# Designing a minibinder for an actinomycete SCP2 domain

The target is an SCP2 domain-containing protein from Actinomycetes.

Target sequence: MTTPVLSPEWMQTYGELWNNTEATRQGLKKLSMVIEYRLAEDESRAGQIQVVLGEVVRAGAPADGVKPEFVLTANTDTWQRLGLGELPAAKAMVTREVKFRGPMAVAMANLPSLEAAMKMMGQIDGTDWSV

Starting binder: EEEEEDDDDFFPFSPTPAVDKIFESFQKRKDYYLEKNGPNSEASKKISVRLFKIFVRELRKAEREEAQ

Computed backbone of the complex, before any changes:
């Protein structure tokens, strides 16, 4: 059984993995933010997490009336390369393989957490990467 | 109310071997300070932002030198 990437079910699994990962949960323990991930091929295919003091407390489709502080957009090939650890996040941002909208200083201050968050995309079994 | 478009103008560097080499230097410098000070310390967070700014400056310099 496969689950479409960034679908609400996929995002639930992503949030559970985040909360069991030291680099994200502890690395961001002083921060609260809403993060949205989008597919460049079809930006209506988006997933969102709400992070409160490092913990994902909501994961699913983008919520009405909620403005994400961070939006990351990439095509499926790029998301897969990030998930496999084949493409470093900071490099992907300067080449715009990941289109980043949000406070860049916060992202760069927390690069280990950002890298862990990208690698989680490659750790969810049964991901359907088709668009 | 400008939460977009500056990213586009600020970043597209071509994914070239020169970018890779400059990125590796940035990564090594960052990893040194993260190990020395711990990855979650305020010192490490501030240094990482500074090193990223240097990284971008070095990318721009390399791009200009290729264009002559």

All structures and binding effects described here come from computation, and none has been measured at the bench.

## The central helices and the N-terminal loop

The first trial combines D20Q and F52K, and the variant is far less likely to bind, by the model. In the starting binder, D20 forms a salt bridge with target K91, while F52 rests on target V94, M104 and M108. The variant has no reliable pose, so its contacts are unknown. Losing the acid could hurt, as could putting a charge against that greasy patch. The starting design remains the current lead.

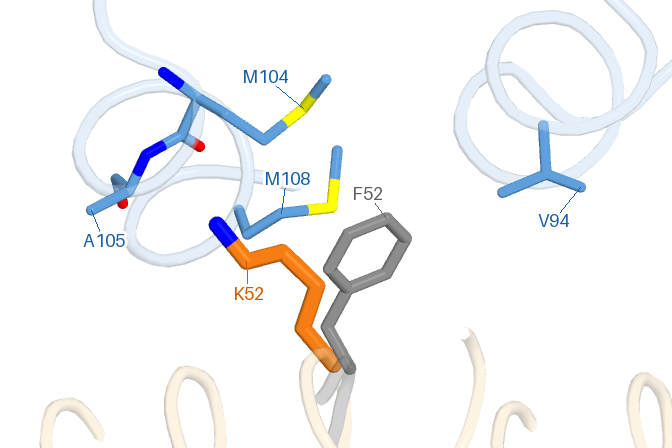
F52K, laid onto the earlier pose beside target V94, M104, A105 and M108, with the old side chain gray, the new one orange and target residues blue. In every panel, a dashed line is a polar contact in that particular model; the text goes by what most predictions agree on, which may be fewer bonds.

P12L with F13V is expected to give a weaker binder. Leucine 12 settles against target R96, where proline only grazed V94. But F13 both packed on V94 and shared a backbone hydrogen bond with it, whereas valine merely brushes target T95 and R96. Binder F11 also leaves target M104. The loop seems to have lost its grip, though either substitution could be responsible.

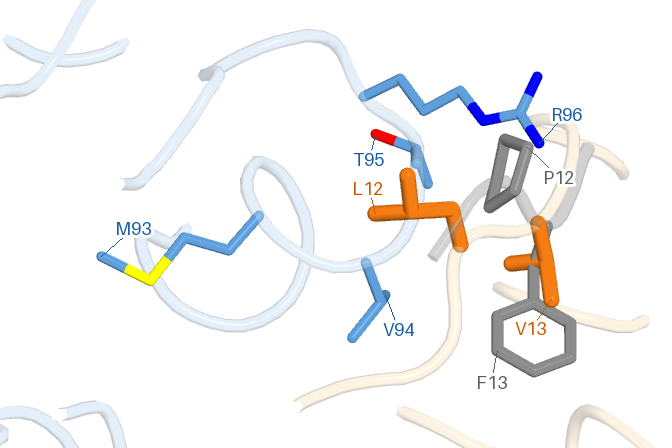
F13V and P12L near target M93, V94, T95 and R96.

D20E leaves predicted binding about the same. Glutamate keeps the salt bridge to target K91 and adds some packing against it, while binder F11 loses M104. Either acid apparently serves, and the current lead keeps D20.

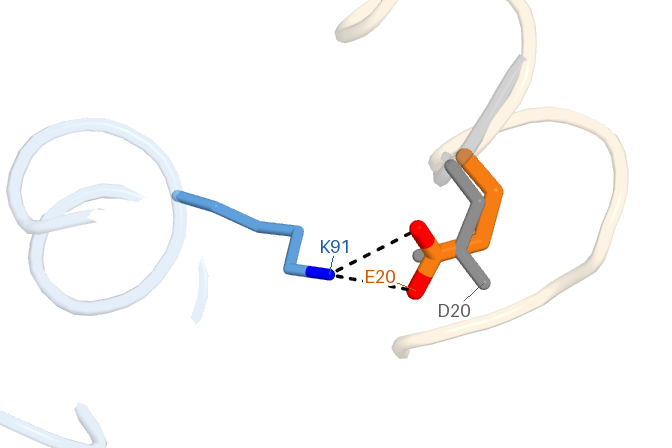
D20E beside target K91.

## The connecting loop and the third helix

N40Y is predicted to stabilize the complex. Asparagine, in the loop between the binder's second and third helices, hardly reaches target Q26 and G27. Tyrosine lies against both and extends to target E22 and A23, and binder E42 gains a salt bridge to target K30. The small alanine and glycine probably leave room for a flat ring on that helical surface. This variant becomes the current lead.

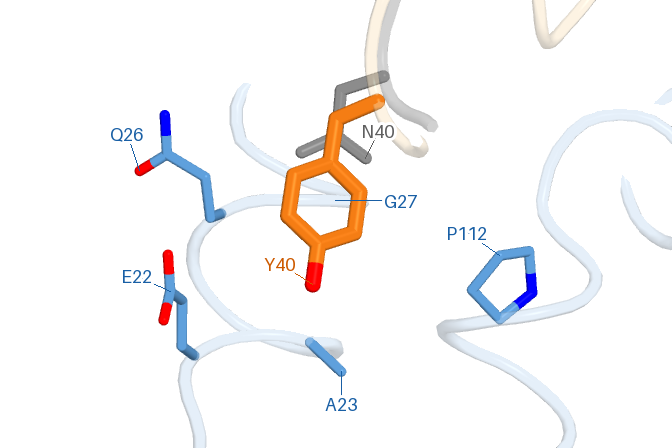
N40Y with target E22, A23, Q26, G27 and P112.

Pairing F10Y with F52L makes a much weaker binder in the prediction. Neither residue at loop position 10 holds a steady contact. At 52, leucine keeps target M108 but gives up V94 and M104. Binder F26 also loses L111 and V49 loses A105, although F23 picks up A90. I suspect leucine is too small to span the patch that the ring covered.

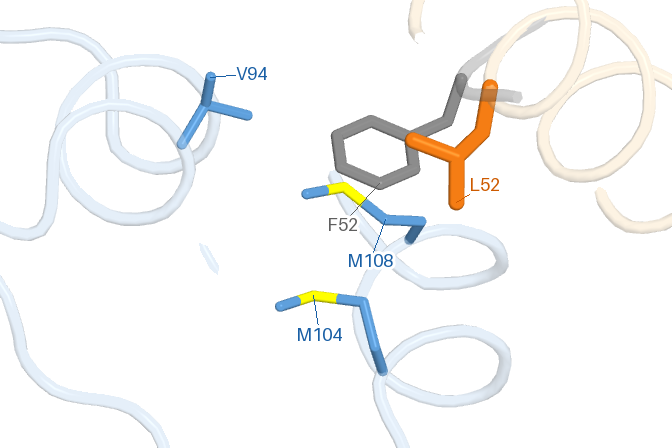
F52L against target V94, M104 and M108.

The next trial, F52L with V56A, is predicted to destabilize the complex severely. Binder V56 only skimmed target V94, so both substitutions remove bulk facing that residue. The model cannot place this variant with confidence, which leaves a shortfall in packing as a guess.

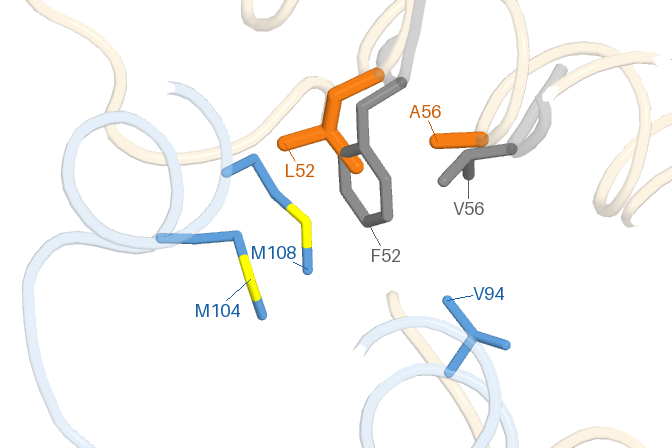
F52L and V56A with target V94, M104 and M108.

With D6F and K45W, the design is much less likely to bind, by the model. Position 6, in the binder's first helix, goes from no stable contact to packing on target M104. K45, in the third helix, hydrogen-bonded to target N110 and the backbone of G27 while lying on A109. Tryptophan retains only the A109 contact, and binder Y40 slips off A23. The lost hydrogen bonds are a plausible cause, since a rigid indole cannot reach as lysine does.

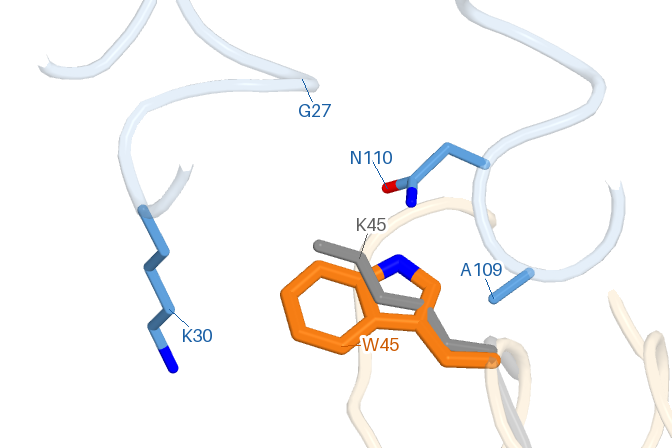
K45W among target G27, K30, A109 and N110.

## The hydrophobic face of the helices

D9T and F26Y together are expected to weaken binding. Position 9 has no lasting contact either way. F26, in the second helix, packed on target L111, but tyrosine only grazes it and A90. Binder K30 loses L111 too, F52 loses M104, and V49 trades A105 for M108. The added hydroxyl may sit poorly on this nonpolar surface and shift the helices.

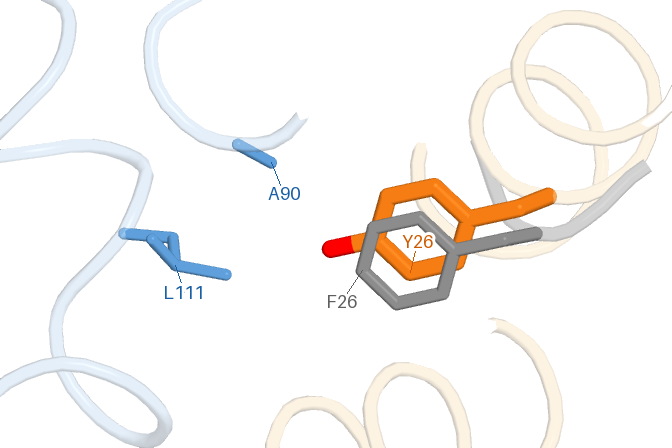
F26Y near target A90 and L111.

Predicted binding falls steeply with F10N and F52I. Position 10 stays out of steady contact. Isoleucine 52, like leucine, holds target M108 without V94 or M104, and binder V49 again loses A105. The repetition suggests that hydrophobicity is not enough here without the ring's breadth.

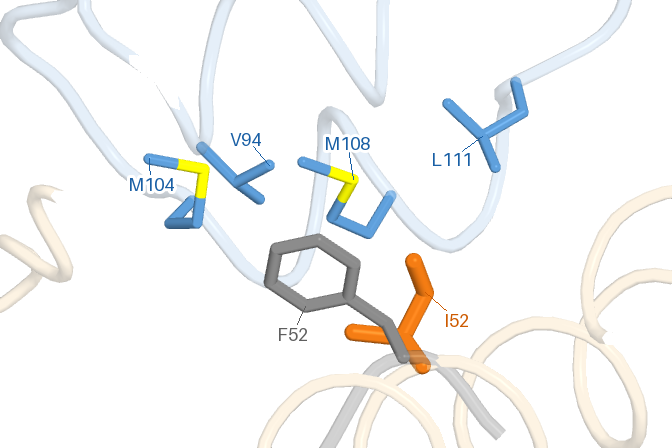
F52I with target V94, M104, M108 and L111.

V49A plus F52H is also expected to be a far weaker binder. In the current lead, V49 covers target A105 and A109, next to the patch under F52. No trustworthy pose emerges for the variant. Alanine offers less surface, and histidine, though aromatic, is smaller and more polar than phenylalanine, so both may undermine the same hydrophobic face.

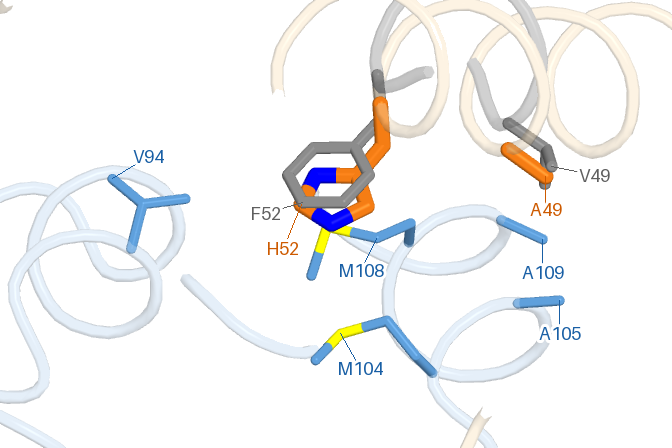
F52H and V49A with target V94, M104, A105, M108 and A109.

F23Y with V49A makes the design less likely to bind, by the model. In the second helix, tyrosine 23 preserves the packing on target P88 and K91. Alanine 49 keeps A109 but no longer reaches A105, while binder K45 adds packing on N110. The contacts point toward the shortened side chain at 49, although a cost from the new hydroxyl cannot be excluded. The N40Y design is still the current lead.

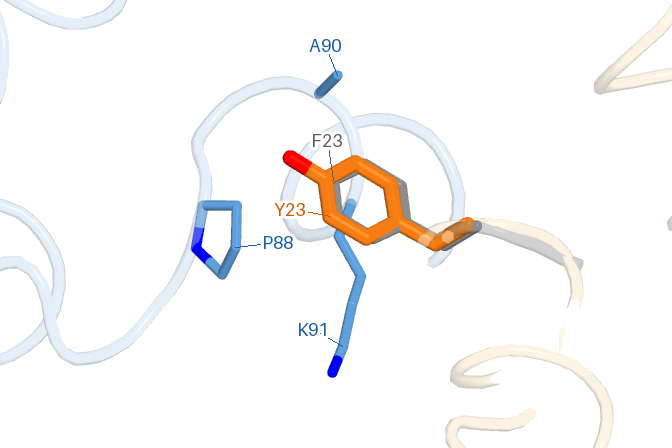
F23Y beside target P88, A90 and K91.

## Around target V94 and R96

F10P makes essentially no difference to predicted binding. Neither side chain engages the target consistently, and a new salt bridge from binder D9 to target R96 brings no net gain. The substitution is not kept, but this tolerance strengthens the suspicion that position 52 drove the earlier losses in which both positions changed.

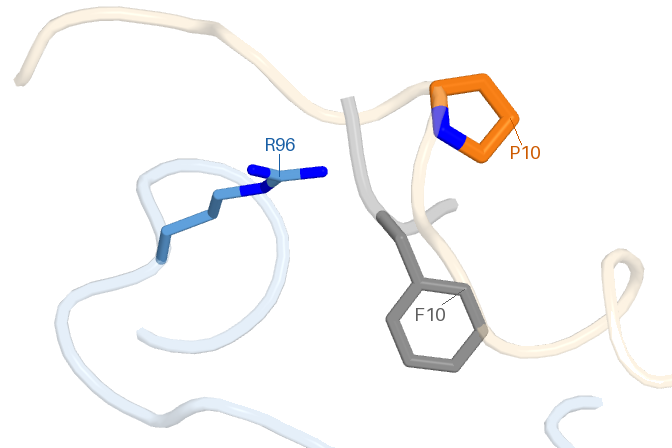
F10P near target R96, with the old binder laid onto the new pose.

Combining F13I and L59Y is predicted to destabilize the complex greatly. Position 59, in the third helix, packs on target V94 as either leucine or tyrosine. Isoleucine 13, however, has no steady contact, forfeiting both the packing and the backbone hydrogen bond to V94. Perhaps the phenyl ring holds the loop where that bond can form, though the bulkier tyrosine may contribute to the loss.

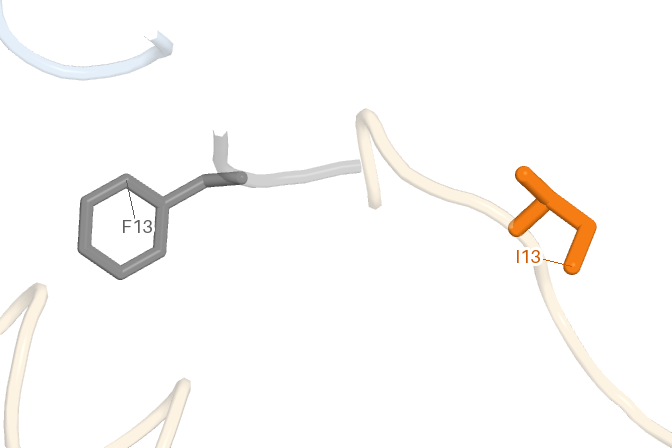
F13I, with the old binder laid onto the new pose and no target residue close enough to draw.

F10N with F13H yields a weaker binder in the model. Asparagine 10 comes just within reach of target R96, and binder F23 gains A90. Histidine 13 only brushes T95, with both the packing and the hydrogen bond to V94 gone. A polar ring seems no better able to preserve them than valine or isoleucine.

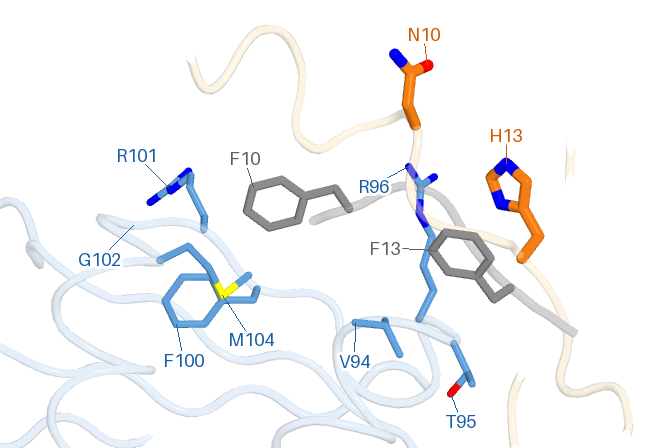
F13H and F10N with target V94, T95, R96, F100, R101, G102 and M104.

E4D with P12D is expected to be a stronger binder. Position 4, near the N-terminus, stays clear of steady contact. Aspartate 12 keeps the packing on target R96 that proline has in the current lead, and adds a backbone hydrogen bond to V94. Unlike proline, it has a backbone NH and more freedom to turn, which may explain the bond. An acid should also suit the nearby arginine, although no salt bridge appears. The two substitutions are not tested separately, and both enter the current lead.

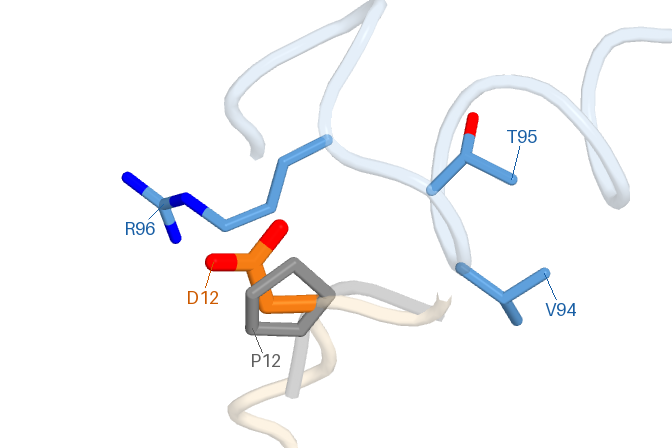
P12D beside target V94, T95 and R96.

F11L with V19F is predicted to stabilize the complex. Leucine 11 keeps target V94 but releases M104, and binder L59 loses V94. In the second helix, V19 had no consistent contact, whereas phenylalanine packs on target K91, V94 and T95. That new coverage plausibly outweighs the losses, though the pair shares the credit. Both are carried forward.

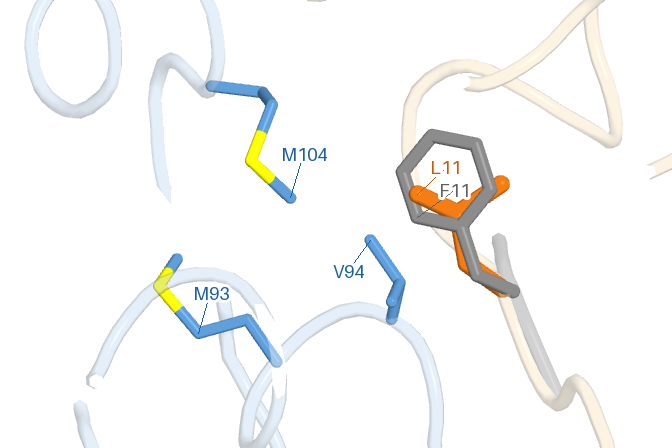
F11L with target M93, V94 and M104.

## The resulting interface

The best design carries E4D, F11L, P12D, V19F and N40Y. It is expected to be a much stronger binder than the start, and its interface is modelled with confidence.

Final binder: EEEDEDDDDFLDFSPTPAFDKIFESFQKRKDYYLEKNGPYSEASKKISVRLFKIFVRELRKAEREEAQ

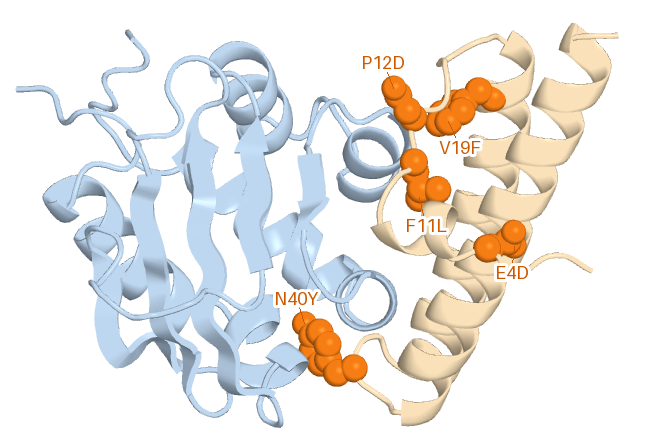
The whole final complex, with the target pale blue, the binder pale orange and side chains that differ from the start as orange spheres.

The predictions favor a binder that surrounds target V94 with hydrophobic side chains, here L11, F13, F19, F52 and F55, while the loop at 12 and 13 hydrogen-bonds to its backbone. Phenylalanine looks especially important at 13 and at 52, where it also spans target M104 and M108. Every variant with an aliphatic or polar replacement at either position fares worse, although each carries a second substitution.

Around that core, the model favors phenylalanine at 26 against target L111, valine at 49 over A105 and A109, and a ring at 23 on P88 and K91. Tyrosine at 40, lying along the target helix from E22 to G27, is the one gain traced to a single substitution. The preferred polar partners are either acid at 20 for target K91, aspartate at 12 beside R96, and lysine at 45 for G27 and N110. Position 10 appears tolerant. The predictions argue against shrinking the central hydrophobic side chains, making them more polar, or trading the hydrogen bonds at 45 for bulk.